# Shaping a minibinder against an actinomycete oxidoreductase

The starting design is a 94-residue helical minibinder that rests its second and third helices against an oxidoreductase from Actinomycetes.

Target sequence: MKTFVISGGNDGIGRGLALARLERGDRVVVLGRSVDKGQRFLEEAGERGAQECAHFIAADLSLVSENRRVVDELKEAFPALDALVLCARFFRSDRYETAEGYEGTFALEYLSRYLLSHGLTETLEKSGAPVIVNVSGPGIHKPAIRWDDLHFRSGYSGIEAQRHAGTANDLLGVAYAARHGSGRTRYVLVNPGTVATSFAGQYDPVTKSQVAAIRRMGKPVEQAVAPIAEVVDAPPAEPLSAFVEGRRIAVDDPELFDEDAATRLDKVTEQLLAR

Starting design: MRRYSPEVRRKIRYLLDLVRAAYEFLKEKGEHELAKQFYNMYQLLYDLFYTFDEYYGEHIDEFIEEYLEILKEHLPDYEEEFFEYFYRRYRRRR

Predicted complex (target, then binder):
Amino acid sequence: MKTFVISGGNDGIGRGLALARLERGDRVVVLGRSVDKGQRFLEEAGERGAQECAHFIAADLSLVSENRRVVDELKEAFPALDALVLCARFFRSDRYETAEGYEGTFALEYLSRYLLSHGLTETLEKSGAPVIVNVSGPGIHKPAIRWDDLHFRSGYSGIEAQRHAGTANDLLGVAYAARHGSGRTRYVLVNPGTVATSFAGQYDPVTKSQVAAIRRMGKPVEQAVAPIAEVVDAPPAEPLSAFVEGRRIAVDDPELFDEDAATRLDKVTEQLLAR
Amino acid sequence: MRRYSPEVRRKIRYLLDLVRAAYEFLKEKGEHELAKQFYNMYQLLYDLFYTFDEYYGEHIDEFIEEYLEILKEHLPDYEEEFFEYFYRRYRRRR
Repeated sequence: MKTFVISGGNDGIGRGLALARLERGDRVVVLGRSVDKGQRFLEEAGERGAQECAHFIAADLSLVSENRRVVDELKEAFPALDALVLCARFFRSDRYETAEGYEGTFALEYLSRYLLSHGLTETLEKSGAPVIVNVSGPGIHKPAIRWDDLHFRSGYSGIEAQRHAGTANDLLGVAYAARHGSGRTRYVLVNPGTVATSFAGQYDPVTKSQVAAIRRMGKPVEQAVAPIAEVVDAPPAEPLSAFVEGRRIAVDDPELFDEDAATRLDKVTEQLLAR
Repeated sequence: MRRYSPEVRRKIRYLLDLVRAAYEFLKEKGEHELAKQFYNMYQLLYDLFYTFDEYYGEHIDEFIEEYLEILKEHLPDYEEEFFEYFYRRYRRRR
């Protein structure tokens, strides 16, 4: 029996993976903001006879304080973790600033993943084959980090904010492997392609129509889950790996996996979070 | 990564040009909030065909149909002024 923590596990790919693992007799802890979706997950687990292995922690992962609380709760409740799977995503057509002063997409899709990845490393290292799976966008050309405006105080675009968070997650993987690569925990970036999910977000009317059209053409969730399940069952030997729709890609391309940018972002993130 | 056939590439170009034309058309009319939405549409559409998944090129005819309906739904002068604009600006692309 393995123990999984899945952020965004009450919806989309994360929920699909959570249910698939429960069916195998594994323990799953789902992190998500929506209490209703969390309750439905627990009810479905019960219908499958897996209620005792299913857990839900309600958390707004766009808040640094909530991520820190979740890390503390997980470390207290579980002596070891075998996998951390990072799926939490929420598109925003309009700029949103959290109560803690961070831009919403950067906070949810990067800062949360940073905090969970590093905060749970000690517990993950107690597993025999621990893995962090960051469901993001490796292999896509993305903009450089906005060093002068991490929070998009000018020129906000929801698409650009998502792409920016994607770059930050590629660099998170690089920096994580540099800091923790001598340990057992493997860091894996996964681009699942387009998947028919709820596409959670705050959408302007035009973007909403486009997302509805894309959703009708996306692959089934179970098809996106299978490559992630393979990575967890047999983690790669390398400290950092990246996959696009199940195909391994190189992580030594300095344009995509810039080590200097990763070091810089890691330092900036530590300073942001020291407050 | 799959390369698209010449026919599929032509259709992808047509669709991208159509959405970009909608963005430019709205800017010229002073509809800046709506133009921004179409700019976002263009960015994502480009990613679907060239960045993410070759799978979507096999659905190019469906994408054209869906996006024409989206344009019709959201462009104020879609069937009269917009297509006149589009044909004049993009009809002779080289």

The binder's second helix runs past target Ile159, Val206, Gln210 and Ile214, and its Asp47 forms a salt bridge with target Arg163. The third helix follows the target helix from Pro205 to Met217.

All structures and binding effects here come from computation, not experiment. Each step changes the best design so far and is compared with it. Residues named with numbers below 90 are the binder's; the rest are the target's.

## Step 1

What happens with leucine in place of Gln43 and tyrosine in place of Thr51?

Result: Predicted affinity is essentially unchanged, so the starting design stays. Leu43 gives up glutamine's hydrogen bonds to target Glu160 and Arg163, while the larger Tyr51 reaches His141 as well as Ile140. The loss and gain may offset each other.

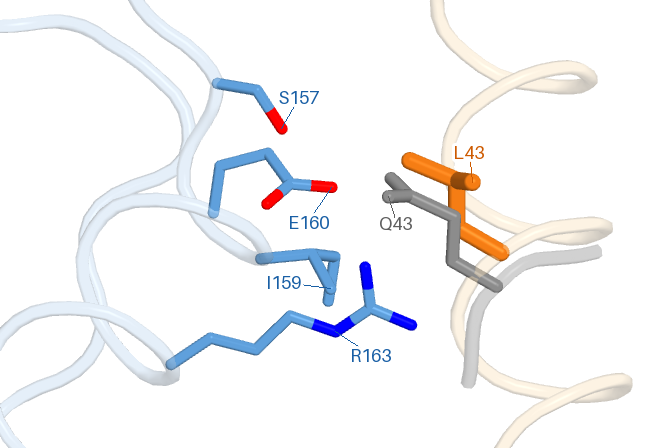
Leucine in place of Gln43 near target Ile159, Glu160 and Arg163, with the old side chain gray, the new one orange and target residues blue. In every panel, a dashed line is a polar contact in that particular model; the description keeps to bonds found in a majority of the models.

## Step 2

How does the design fare with leucine in place of Asn40, isoleucine in place of Leu44, leucine in place of Tyr56 and lysine in place of Tyr67?

Result: It ranks far lower and is dropped. No reliable binding arrangement emerges. Asn40, Tyr56 and Tyr67 hydrogen-bond to target Ser157, Thr194 and Gln210, respectively; disturbing them together may be too much.

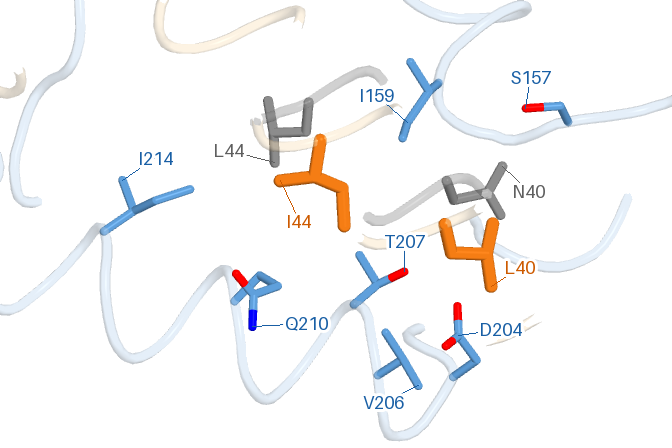
Isoleucine in place of Leu44 and leucine in place of Asn40, near target Ser157, Ile159 and Gln210.

## Step 3

What follows from phenylalanine in place of Leu44, glycine in place of Phe52, alanine in place of Tyr56 and leucine in place of Ile70?

Result: The predicted effect is neutral, and nothing is kept. Phe44 preserves contact with target Gln210 and Ile214, and Leu70 adds Gln210. Gly52 and Ala56 hardly reach the target, suggesting that the rings they replace are dispensable.

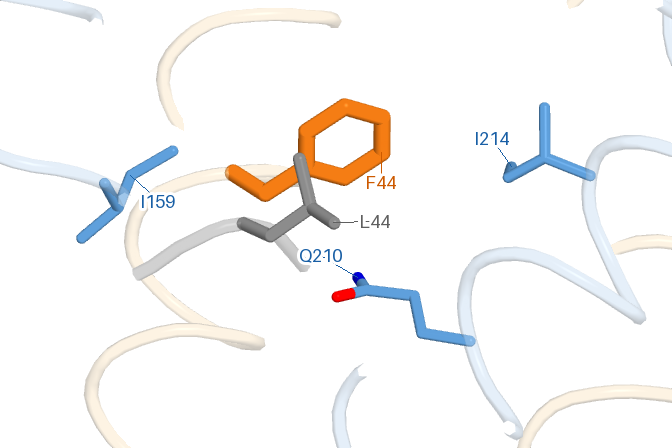
Phenylalanine in place of Leu44, near target Ile159, Gln210 and Ile214.

## Step 4

What is the effect of methionine in place of Phe38, glutamate in place of Met41, asparagine in place of Asp47 and alanine in place of Ile70?

Result: The set is predicted to destabilize the complex and is discarded. The binder shifts, and Met38 only grazes target Val206. Neutral Asn47 trades the Arg163 salt bridge for hydrogen bonds, which, along with Glu41's bond to Gln210, apparently cannot compensate.

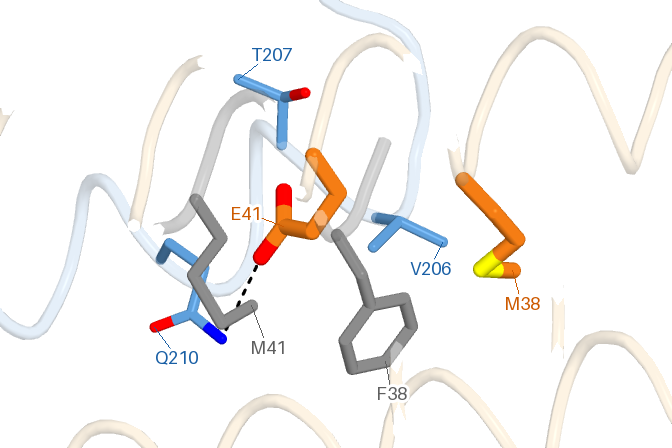
Glutamate in place of Met41 and methionine in place of Phe38, near target Val206 and Gln210.

## Step 5

What happens with isoleucine in place of Phe38 and leucine in place of Met41?

Result: Predicted affinity decreases sharply, so neither is kept. Both side chains still meet target Val206, but hydrogen bonds to Gln210, Ser157 and Tyr156 disappear. Shape may matter here beyond hydrophobicity, though the contacts do not fully explain so large a drop.

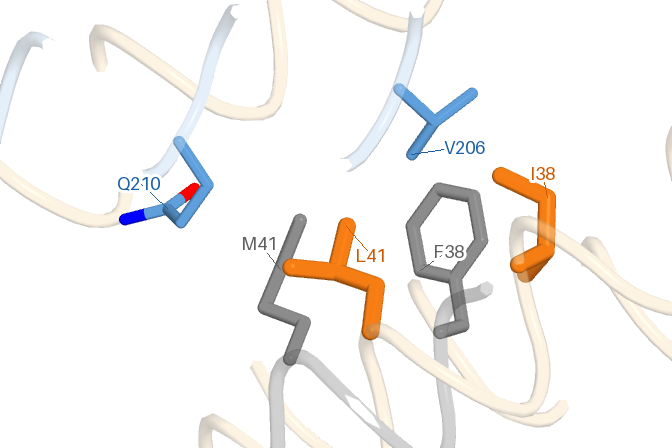
Leucine in place of Met41 and isoleucine in place of Phe38, near target Val206 and Gln210.

## Step 6

How does the design fare with histidine in place of Leu44 and lysine in place of Glu66?

Result: The pair is predicted to diminish binding and is set aside. Polar His44 lies against target Ile159 and loses Ile214, while Lys66 reverses the charge that paired with Arg216. Either mismatch could contribute.

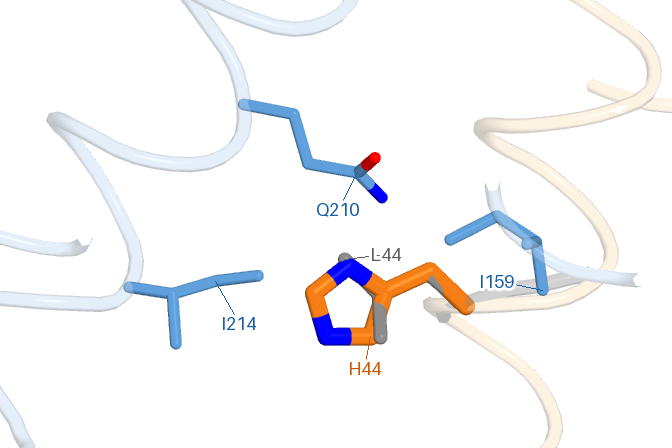
Histidine in place of Leu44, near target Ile159, Gln210 and Ile214.

## Step 7

What follows from phenylalanine in place of Leu48, glutamine in place of Glu62, leucine in place of Phe63 and alanine in place of Glu66?

Result: The design ranks about level and is not adopted. Phe48 and Leu63 maintain hydrophobic contact with target Ile214 and Met217, and Gln62 remains peripheral. Ala66 forfeits the Arg216 salt bridge, which therefore seems inessential.

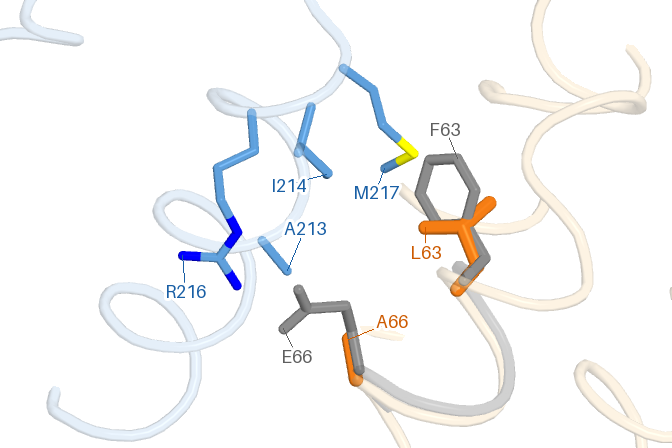
Alanine in place of Glu66 and leucine in place of Phe63, near target Arg216 and Met217.

## Step 8

What is the effect of aspartate in place of Asn40 and methionine in place of Leu44?

Result: The pair is predicted to stabilize the complex, and both substitutions are carried forward. Met44 keeps target Gln210 and exchanges Ile214 for Ile159 and Val211, so its flexible, nonpolar chain may fit this hollow better. Asp40 loses the Ser157 hydrogen bond and approaches the similarly charged Asp204. Methionine looks the likelier contributor, but neither is tested alone.

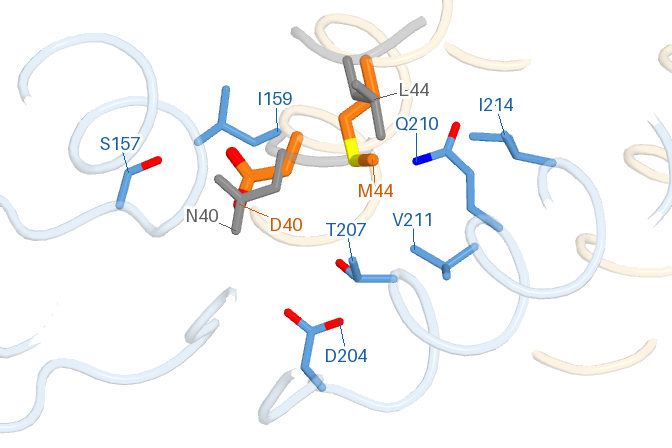
Methionine in place of Leu44 and aspartate in place of Asn40, near target Ile159, Asp204 and Val211.

## Step 9

What happens with isoleucine in place of Leu34, phenylalanine in place of Gln37, glutamine in place of Glu62 and arginine in place of Tyr67?

Result: The predicted effect is strongly negative, and the step 8 design stays. The binder has no dependable placement, so new contacts cannot be read. As in step 2, a positive side chain replaces the ring against target Gln210, making the loss of Tyr67 a suspect.

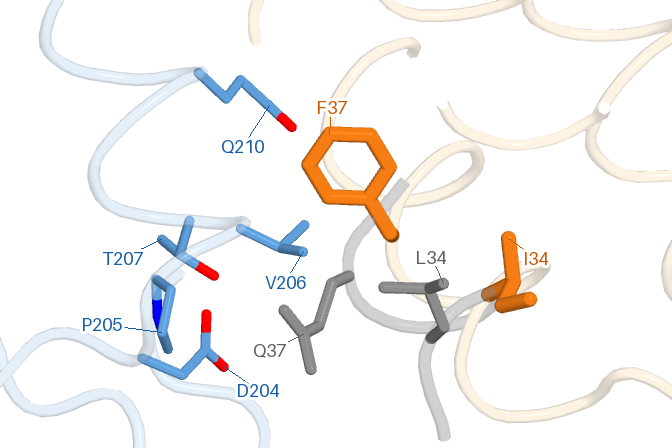
Phenylalanine in place of Gln37 and isoleucine in place of Leu34, near target Asp204 and Val206.

## Step 10

How does the design fare with histidine in place of Phe52 and phenylalanine in place of Tyr56?

Result: Predicted binding holds steady, and neither is retained. His52 leaves target Ile140, while Phe56, lacking a hydroxyl, loses Thr194 and Gly218. Binder Tyr50 moves against Ile140 and His141, perhaps compensating.

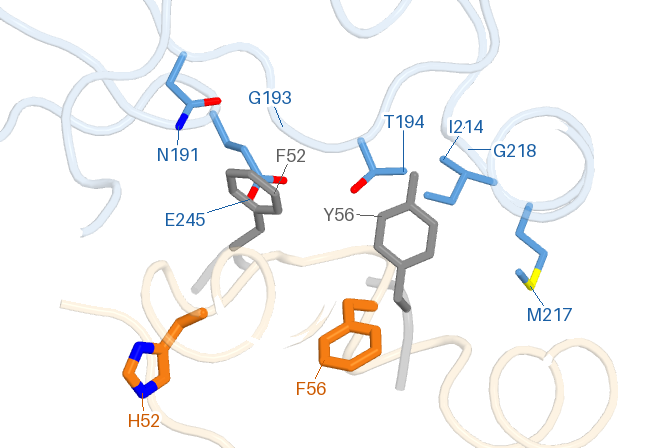
Phenylalanine in place of Tyr56 and histidine in place of Phe52, near target Thr194 and Glu245.

## Step 11

What follows from isoleucine in place of Leu48 and tryptophan in place of Tyr55, with tyrosine in place of both Phe52 and Phe63?

Result: The ranking hardly moves, so the step 8 design remains. Ile48 and Tyr63 keep target Ile214 and Met217, suggesting tolerance for different bulky shapes. Tyr52 moves to Gly193, and Trp55 lets go of Gly218 and Lys219.

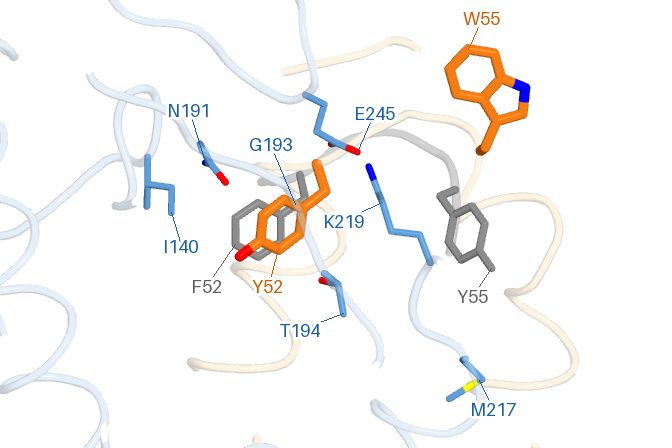
Tyrosine in place of Phe52 and tryptophan in place of Tyr55, near target Gly193 and Lys219.

## Step 12

What is the effect of methionine in place of Leu45 and histidine in place of Tyr55?

Result: Predicted affinity stays similar, and both are left behind. Position 45 only brushes target Gln210 either way. His55 loses tyrosine's hydrogen bond to the Gly218 backbone, which apparently adds little.

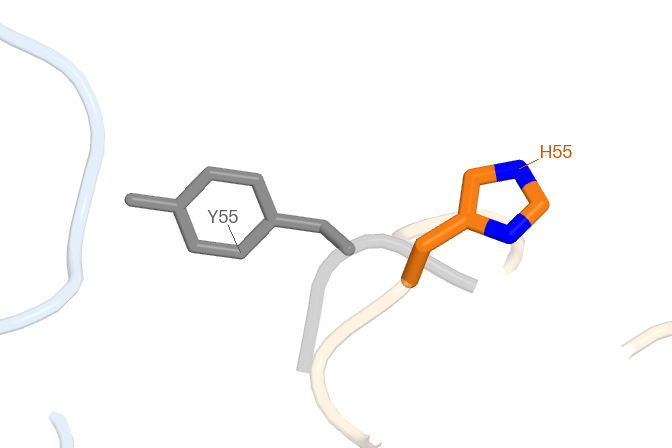
Histidine in place of Tyr55, with the old binder laid onto the new pose and no target residue near enough to draw.

## Step 13

What happens with asparagine in place of Glu66, valine in place of Ile70, glutamine in place of Glu73 and phenylalanine in place of His74?

Result: The design ranks lower and is dropped. Positions 73 and 74 lose their hydrogen bonds to target Ser209, and the shorter Val70 scarcely reaches it. Asn66 reduces the Arg216 salt bridge to a hydrogen bond. Since step 7 tolerates losing that bridge, the loosening around Ser209 seems the likelier cause.

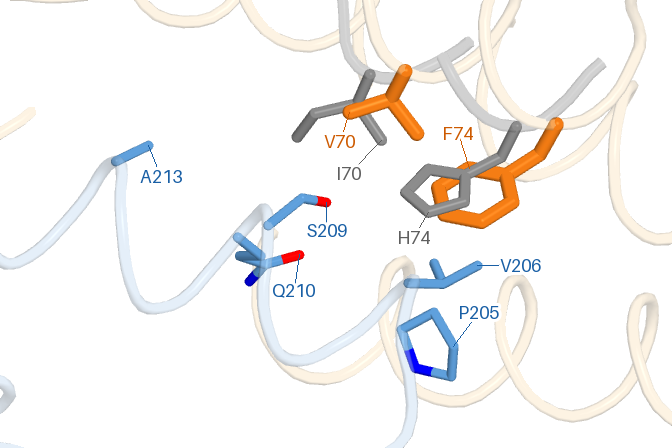
Phenylalanine in place of His74 and valine in place of Ile70, near target Pro205, Val206 and Ser209.

## Step 14

How does the design fare with tyrosine in place of Gln37, leucine in place of Gln43, histidine in place of Phe52 and phenylalanine in place of Tyr85?

Result: The set is predicted to boost binding, and all four are carried forward. Tyr37 leaves target Val206, lies against Ser93, Asp94 and Asp204, and hydrogen-bonds to Asp94, which also pairs with binder Lys36. A ring with a hydroxyl plausibly suits this polar surface.

Leu43 settles against target Ile159, Glu160 and Arg163, where glutamine now has little contact. His52 trades Ile140 for Gly193 and a hydrogen bond to Thr194, while Phe85 stays off the interface. Leu43 and His52 also appear in neutral steps, which hints at Tyr37 without isolating it.

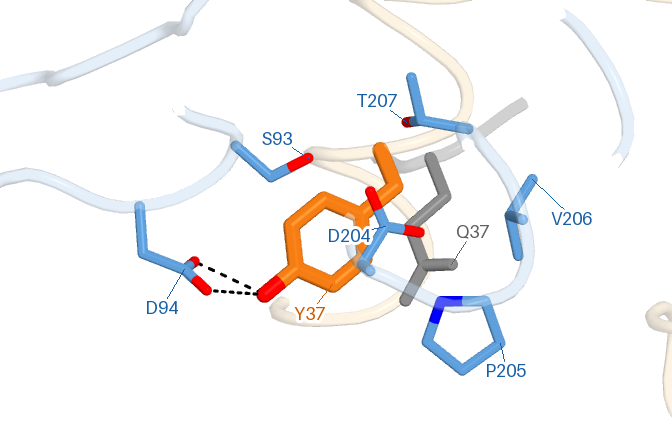
Tyrosine in place of Gln37, near target Ser93, Asp94 and Asp204.

## Step 15

What follows from tyrosine in place of Thr51 and aspartate in place of Tyr55?

Result: No clear change in binding is predicted, so the step 14 design stays. Tyr51 again adds target His141, while Asp55 loses Gly218 and Lys219. As in step 1, the extra reach brings no net benefit.

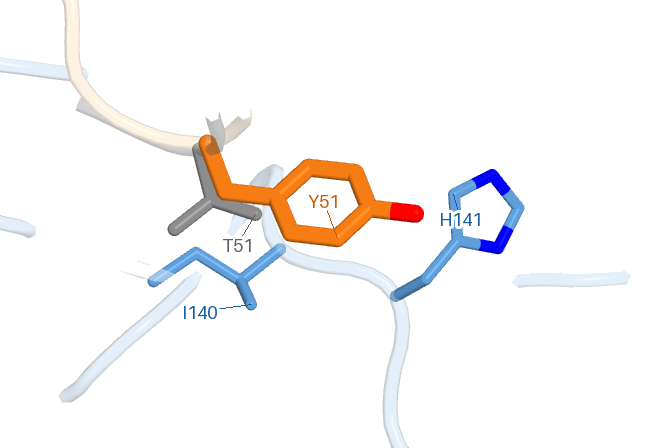
Tyrosine in place of Thr51, near target Ile140 and His141.

## Step 16

What is the effect of phenylalanine in place of Tyr56 and asparagine in place of His59?

Result: The design ranks about the same and is not adopted. Phe56 cannot hydrogen-bond to the backbone of target Thr194 and Lys219. Binder Glu54 picks up the Thr194 bond and Asn59 meets Met217, possibly covering the loss.

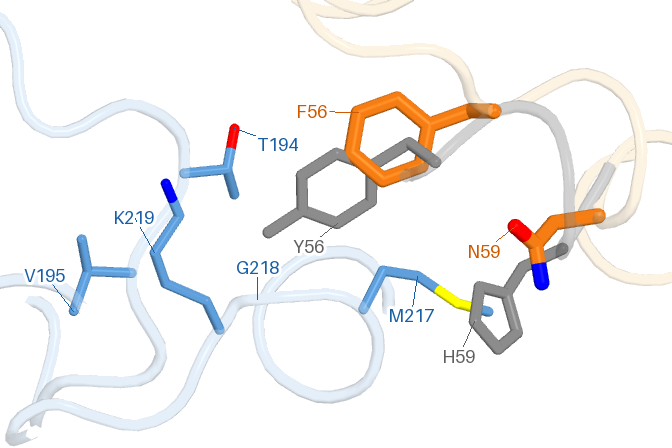
Phenylalanine in place of Tyr56 and asparagine in place of His59, near target Thr194, Met217 and Lys219.

## The final design

The best design overall comes from step 14. It carries Tyr37, Asp40, Leu43, Met44, His52 and Phe85, ranks higher than the start and has a confidently predicted interface.

Final design: MRRYSPEVRRKIRYLLDLVRAAYEFLKEKGEHELAKYFYDMYLMLYDLFYTHDEYYGEHIDEFIEEYLEILKEHLPDYEEEFFEFFYRRYRRRR

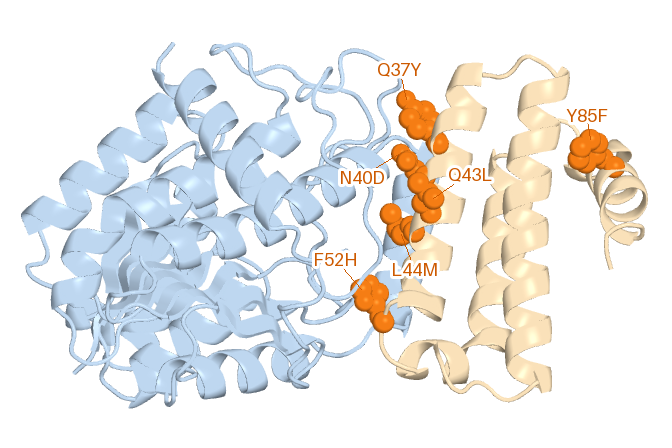
The whole final complex, with the target pale blue, the binder pale orange and side chains that differ from the start as orange spheres.

## What this target wants

The predictions favor a nonpolar center, with binder Met44 among target Ile159, Gln210, Val211 and Ile214, Leu43 beside Ile159, and Phe38 and Met41 against Val206 and Gln210. Bulky side chains at binder positions 48 and 63 cover Ile214 and Met217, with some freedom of shape.

Around that center, they favor matched polar groups: binder Tyr37 and Lys36 at target Asp94, Asp47 at Arg163, Tyr67 at Gln210 and His74 at Ser209. In the final complex, binder Asp40 also hydrogen-bonds to target Ser157 and the backbone of Gly158 and Ile159. Binder positions 51, 52, 55 and 56 appear forgiving.

The predictions argue against replacing Phe38 and Met41 together, putting histidine at 44 or positive charges at 66 or 67, and weakening the contacts with target Ser209. Because substitutions always come in groups, each single-position preference remains an inference.